Side-chain swaps in a minibinder for a bacterial transcription factor

The target was a transcription factor from Pseudomonadota, possibly a single domain of it.

Target sequence: MKNEVIFESIKAALAQAHRNQYTSELHLQMIKYADDLGNITAKEFCESLGLRASFGTEFSKMRNLTTRLKAAGLKVELI

Starting minibinder: SEEEDEEDWLRTAELLIERLAELMKRAAKERAAGGSSSEVLERVEEAIERIAKIVIEYFADMLNDDEDDD

Here is the predicted structure of the unmutated complex.
């Protein structure tokens, strides 16, 4: 899947999220696409989505976490 | 650094676990539609427990990374 399609998908999911679930939805999207976005930097992630740079650290953390979650049985396509 | 920051991370971990558990349980119920789902749900609950532990440990490790050398 191309990065542009992924970013549009993430933007759509965030736009549909309830106000009190924005951060958890963003974390889910980071987990969902972690492997597909393995070739971009945290800075590129934030710039592409128009996010504050502080979310770059969270992207890096969620990408690392995703490897462990998948080993534990999470299927990211369920997101 | 503040107690509010720690509570925010713990709440973040709790919400993430809840969202992951919900989607995994829903998928298991769809797989088992029309039949007994007891065994399928039991296996999914075990996976959810492993995932919850991983998430909690990961967020706990982030809080401890800022700890000074004693």
């Amino acid at each position: 899947m191309k990065n542009e399609v992924i970013f549009e998908s993430i933007k759509a999911a965030l736009a549909q999220a309830h106000r009190n679930q924005y951060t958890s939805e963003l974390h889910l999207q980071m987990i969902k696409y972690a492997d597909d976005l393995g070739n971009i930097t945290a800075k590129e992630f934030c710039e592409s989505l128009g996010l504050r740079a502080s979310f770059g650290t969270e992207f890096s953390k969620m990408r690392n976490l995703t490897t462990r979650l998948k080993a534990a049985g999470l299927k990211v396509e369920l997101i | 650094s503040e107690e509010e920051d720690e509570e925010d991370w713990l709440r973040t971990a709790e919400l993430l676990i809840e969202r992951l558990a919900e989607l995994m349980k829903r998928a298991a119920k769809e797989r088992a539609a029309g039949g007994s789902s007891s065994e399928v749900l039991e296996r999914v609950e075990e996976a959810i427990e492993r995932i919850a532990k991983i998430v909690i440990e990961y967020f706990a490790d982030m809080l401890n990374d800022d700890e000074d050398d004693d």

All structures and binding outcomes described here were computed, not measured.

Round 1 made the swaps R19I, Y58A and F59L. Arg19, on the binder's first helix, had formed a salt bridge with target Glu25, hydrogen-bonded to Ser24 and touched Leu28. On the second helix, Tyr58 had lain against target Lys61 and Leu65, and Phe59 against target Met62. Predicted binding was far weaker, and the variant could not be placed reliably. Losing a charge pair and aromatic bulk together probably removed too much grip.

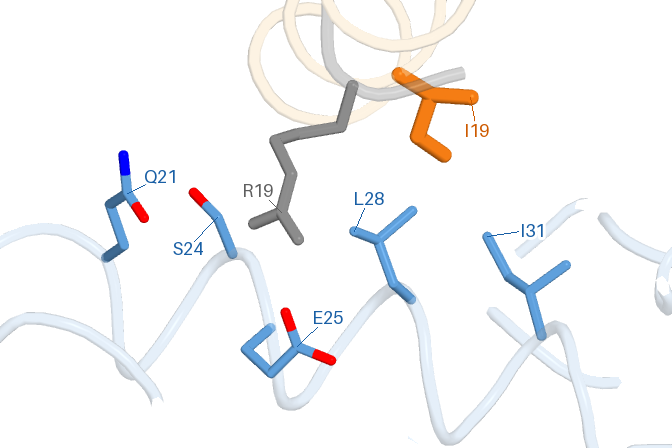
R19I near target Ser24, Glu25 and Leu28, with the old side chain in gray, the new one in orange and target residues in blue. Throughout, dashed lines are the polar contacts of just the one model drawn; the discussion ignores those that don't recur across predictions.

Round 2 applied L20K, I54V and Y58E to the starting design. Leu20 had touched target Leu28 and Leu74, Ile54 target Arg68 and Leu69, and Tyr58 target Lys61 and Leu65. Predicted affinity decreased sharply, with no trustworthy pose. Putting charges against the target's leucines was a likely cause, since a charged group pays heavily to shed its water.

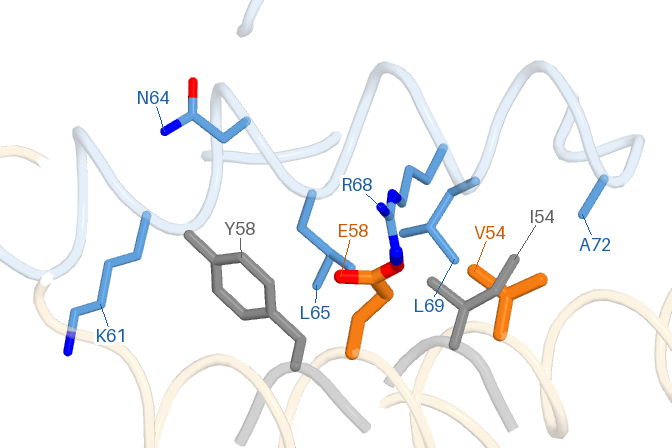
I54V and Y58E beside target Lys61, Leu65, Arg68 and Leu69.

Round 3 combined V55T, E57Q and M62Q. Val55 had grazed target Leu69, Glu57 had formed a salt bridge with target Arg68, and the binder's Met62 had rested on target Lys61. The variant underperformed badly in silico, and its position was uncertain. Neutral glutamine cannot keep a salt bridge, and the other swaps made greasy side chains polar, so each may have contributed.

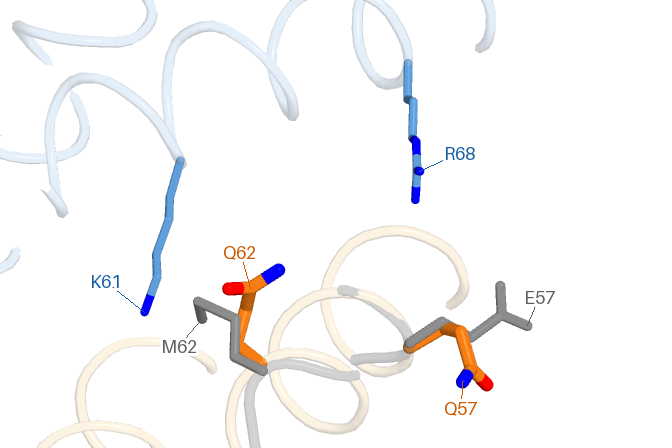
M62Q and E57Q with target Lys61 and Arg68.

In round 4 the swaps were L16M, M24K and I51L. Leu16 had sat against target Leu28 and Ile31, Met24 against target Leu74, and Ile51 against target Leu69 and Leu74. The modelled interaction got much weaker, leaving no dependable contacts to inspect. The charge beside Leu74 may have hurt, as may the altered shapes at positions 16 and 51.

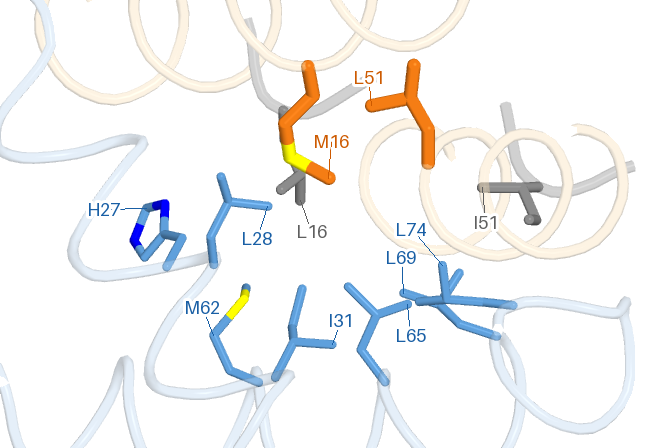
L16M and I51L, overlaid on the earlier pose, near target Leu28, Ile31, Leu69 and Leu74.

Round 5 tried W9Q, T12H and I54K. Trp9 and Thr12 had only brushed target Glu58 and His27, respectively, while Ile54 had packed against target Arg68 and Leu69. Predicted binding was greatly reduced. No clear pose emerged, but binder Lys54 was a plausible culprit, bringing positive charge toward an arginine and a leucine.

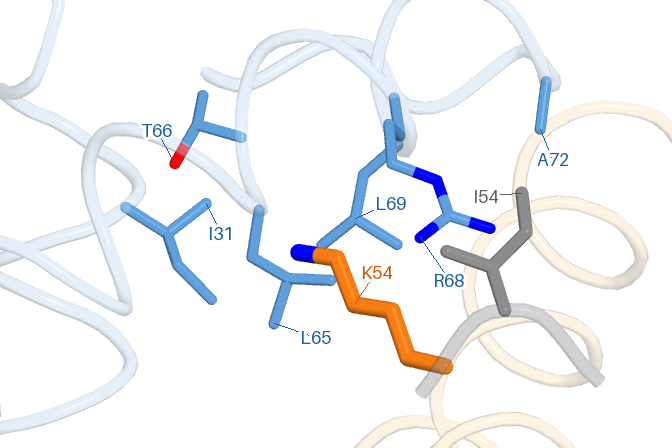
I54K, overlaid on the earlier pose, among target Leu65, Arg68, Leu69 and Ala72.

Round 6 introduced L23Y, R31A and A47N. Leu23 had touched target Leu78 and Ile79, Arg31 had lacked a steady partner, and Ala47 had just reached target Ala72. Predicted binding was essentially unchanged. Tyr23 kept the old contacts and added target Leu28, and Asn47 hydrogen-bonded to the backbone of target Ala72. However, binder Arg50 lost its own bond to that backbone and some nearby packing disappeared, so gains and losses may have cancelled. The starting sequence remained the best design so far.

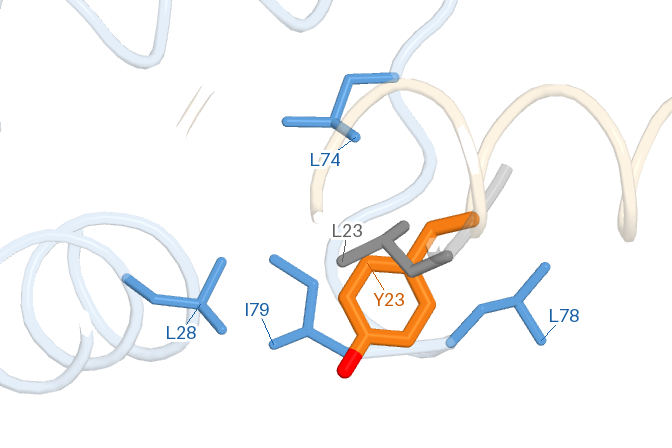
L23Y with target Leu28, Leu74, Leu78 and Ile79.

Round 7 changed the first helix with R19E, L20Q and L23I. Arg19 had paired with target Glu25, while Leu20 and Leu23 had covered target Leu28, Leu74, Leu78 and Ile79. A large decrease in predicted affinity followed, without a reliable pose. Glu19 would probably repel target Glu25, and glutamine is a poor match for a greasy surface.

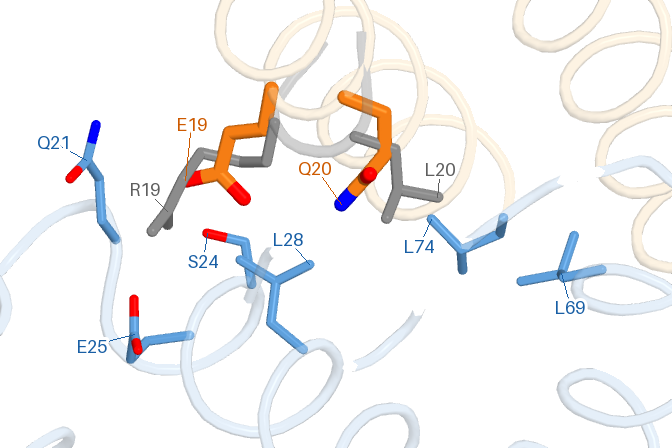
L20Q and R19E, overlaid on the earlier pose, near target Glu25, Leu28 and Leu74.

L16A, I51Q and I54L made up round 8. Leu16 had contacted target Leu28 and Ile31, and both isoleucines had leaned on target Leu69. The variant fell far short in silico and could not be positioned with confidence. Alanine may have left a gap, while Gln51 offered a polar amide to nonpolar neighbours.

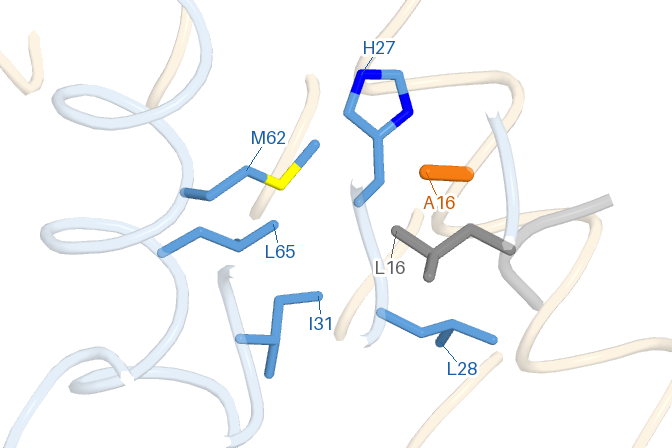
L16A beside target His27, Leu28 and Ile31.

Round 9 tested R19H, A27I and R50I. Arg19 had bridged to target Glu25, Ala27 had touched target Leu78, and Arg50 had hydrogen-bonded to the backbone of target Ala72. Predicted binding was much weaker, and the geometry was unresolved. Neither histidine nor isoleucine has arginine's reach or dependable charge, so those polar links were probably lost.

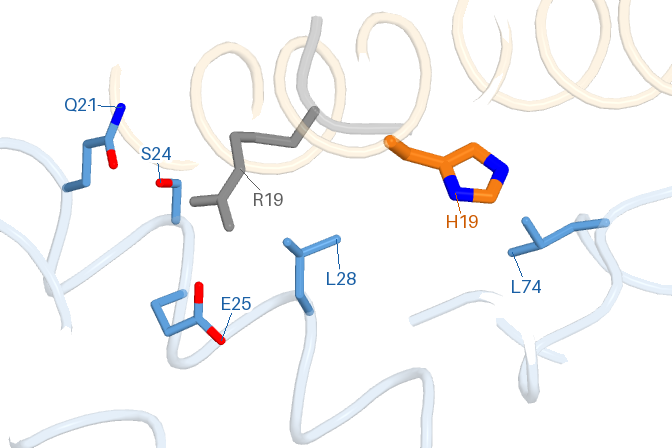
R19H, overlaid on the earlier pose, near target Ser24, Glu25 and Leu28.

Round 10 brought L23K, I51V and Y58R. Leu23 had met target Leu78 and Ile79, Ile51 target Leu69 and Leu74, and Tyr58 target Lys61 and Leu65. The modelled interaction got far weaker, with no credible pose. Both new charges faced hydrophobic residues, and binder Arg58 may also have been repelled by target Lys61.

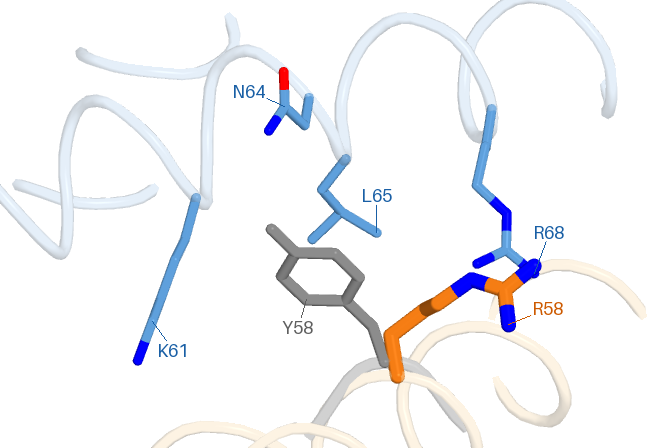
Y58R, overlaid on the earlier pose, near target Lys61, Asn64, Leu65 and Arg68.

Round 11 combined L15Q, L20I and L23Y. Leu15 had skimmed target Ser24, Leu20 had packed against target Leu28 and Leu74, and Leu23 against target Leu78 and Ile79. Predicted affinity increased, and all three swaps were carried forward in the best design so far.

Gln15 hydrogen-bonded to target Ser24 and the backbone of Asn20, and also touched Gln21. Tyr23 kept its predecessor's partners, while Ile20 made only glancing contact. An amide suits that polar patch better than leucine does, making L15Q the likeliest contributor, although it was never tested alone.

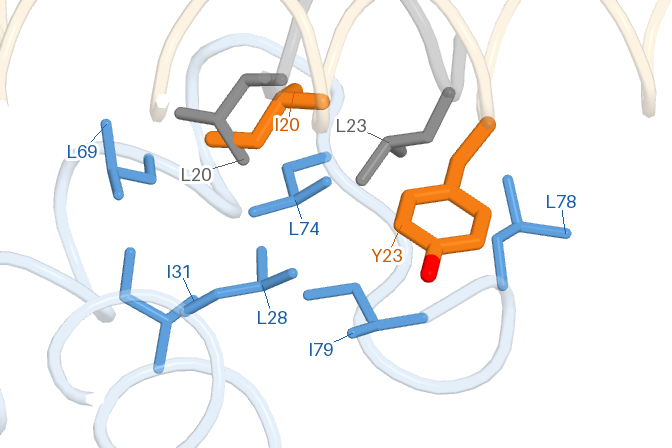
L23Y and L20I with target Leu28, Leu74, Leu78 and Ile79.

Round 12 added E7A, M24Q and I54L to that design. Glu7 had made no lasting contact, Met24 had touched target Leu74, and Ile54 target Leu65, Arg68 and Leu69. Predicted binding stayed about the same, and the swaps were not kept. Gln24 still lay on target Leu74 and bonded to the backbone of Gly73, whereas Leu54 lost target Leu65. One change may have offset the other.

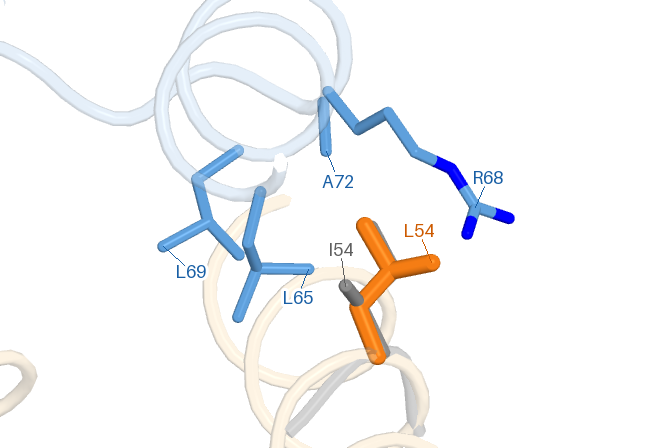
I54L among target Leu65, Arg68, Leu69 and Ala72.

Round 13 made T12E, Q15A and A47G. Thr12 had rested on target Thr23, Ser24 and His27, Gln15 had bonded to target Asn20 and Ser24, and Ala47 had grazed target Ala72 and Gly73. Predicted binding was reduced. Glu12 retained only target Thr23, Ala15 scarcely reached target Ser24, and Gly47 had no steady contact. Losing hold of the polar patch probably outweighed some packing gained on the binder's second helix.

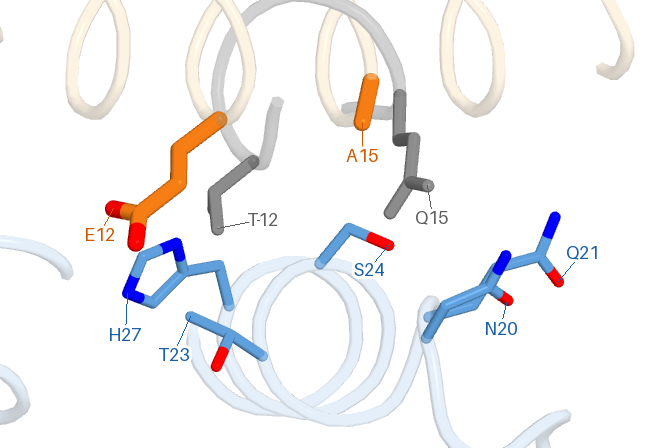
T12E and Q15A near target Asn20, Thr23, Ser24 and His27.

In round 14 came Q15E, M24I and I51L. Gln15 had bonded to target Asn20 and Ser24, while Met24 and Ile51 had shared target Leu74. The variant heavily underperformed the best design so far in silico, and its placement was unreliable. Glutamate cannot donate a hydrogen bond as glutamine does, and the altered shapes at positions 24 and 51 may have fitted poorly.

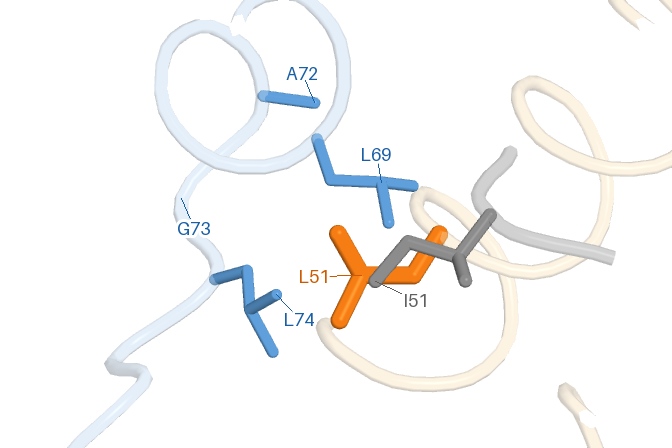
I51L beside target Leu69, Ala72, Gly73 and Leu74.

Round 15 tried Q15A, A47Y and R50I. Gln15 had held the polar patch around target Ser24, Ala47 had brushed target Ala72, and Arg50 had bonded to that alanine's backbone. Predicted affinity decreased steeply, with no convincing pose. Q15A had been part of a milder loss in round 13, which suggested an added cost from the bulky tyrosine or the missing arginine.

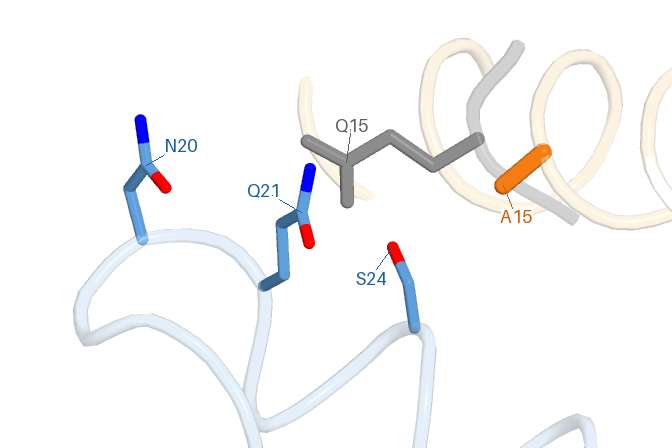
Q15A with target Asn20, Gln21 and Ser24.

Round 16 used Q15R, A27M and R50E. Gln15 had bonded to target Asn20 and Ser24, Ala27 had touched target Leu78, and Arg50 had bonded to target Ala72. Predicted binding was far weaker. Arg15 touched only target Gln21, Met27 stayed on target Leu78, and Glu50 lay against target Ala72 without bonding to it. The missing hydrogen bonds at both sites offered the simplest explanation.

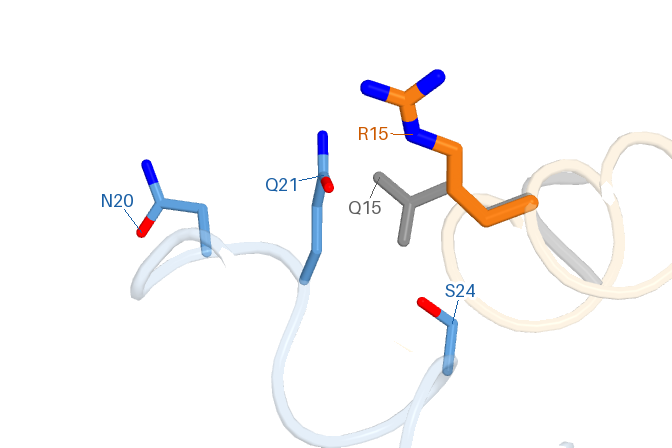
Q15R with target Asn20, Gln21 and Ser24.

Round 17 altered the second helix with A47K, I54V and E57M. Ala47 had skimmed target Ala72 and Gly73, Ile54 had covered target Leu65, Arg68 and Leu69, and Glu57 had paired with target Arg68. The modelled interaction got weaker. Lys47 and Met57 found no steady partner, and the shorter Val54 no longer reached target Leu65. The lost salt bridge and thinner packing were likely causes, though binder Thr12 and Gln15 also lost contacts.

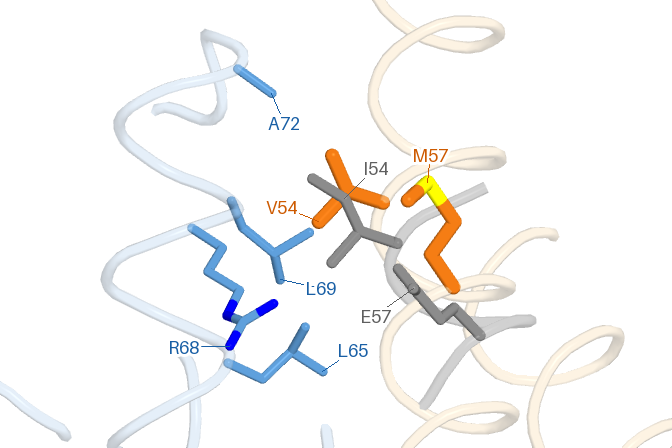
I54V and E57M near target Leu65, Arg68 and Leu69.

Round 18 introduced D8H, K53G and F59H. Asp8 and Lys53 had made no steady contact, and Phe59, in the best design so far, had rested on target His27. Predicted binding was greatly improved, and all three swaps were kept.

His8 touched target Thr23, and His59 hydrogen-bonded to target His27 while packing against target Met62. Binder Val55 settled onto target Leu69, and Tyr58 traded target Lys61 and Met62 for Asn64 and Arg68. Histidine may suit position 59 because its ring can both pack and hydrogen-bond, but no swap was isolated. Gly53 had no steady partner, so the contacts did not explain its role.

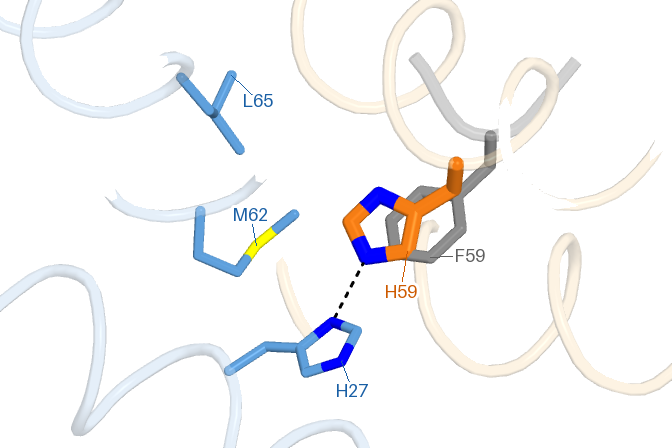
F59H with target His27, Met62 and Leu65.

The best design overall came from round 18. It carried D8H, L15Q, L20I, L23Y, K53G and F59H, had a confidently modelled interface, and far outperformed the start in silico.

Final sequence: SEEEDEEHWLRTAEQLIERIAEYMKRAAKERAAGGSSSEVLERVEEAIERIAGIVIEYHADMLNDDEDDD

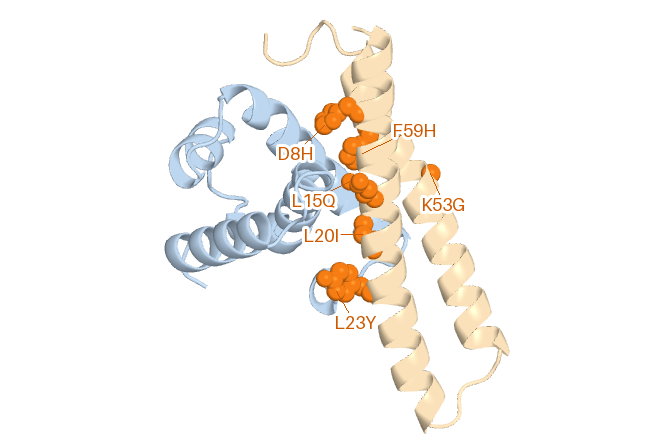
The whole final complex, with the target in pale blue, the binder in pale orange and side chains that differ from the start as orange spheres.

For this target, the predictions favored a hydrophobic centre with well-matched polar edges, although swaps always came in groups and lessons about single positions remain inferences. In the centre, they favored binder Leu16 against target Leu28 and Ile31, Ile51 against target Leu69 and Leu74, and Ile54 and an aromatic Tyr58 against target Leu65 and Arg68. Leucine or isoleucine served at binder position 20, and leucine or tyrosine at position 23, facing target Leu78 and Ile79.

At the edges, they favored salt bridges from binder Arg19 to target Glu25 and from binder Glu57 to target Arg68. They also favored side chains that hydrogen-bond: Gln15 to target Asn20 and Ser24, Arg50 to the backbone of target Ala72, and His59 to target His27.

The predictions argued against putting charges at binder positions 20, 23, 24, 54 or 58, shrinking Leu16, Ile54 or Tyr58, and removing the polar groups of Gln15, Arg19, Arg50 or Glu57. Even conservative swaps deserved caution at Ile51, where every variant tried, including those with leucine or valine, had far weaker predicted binding.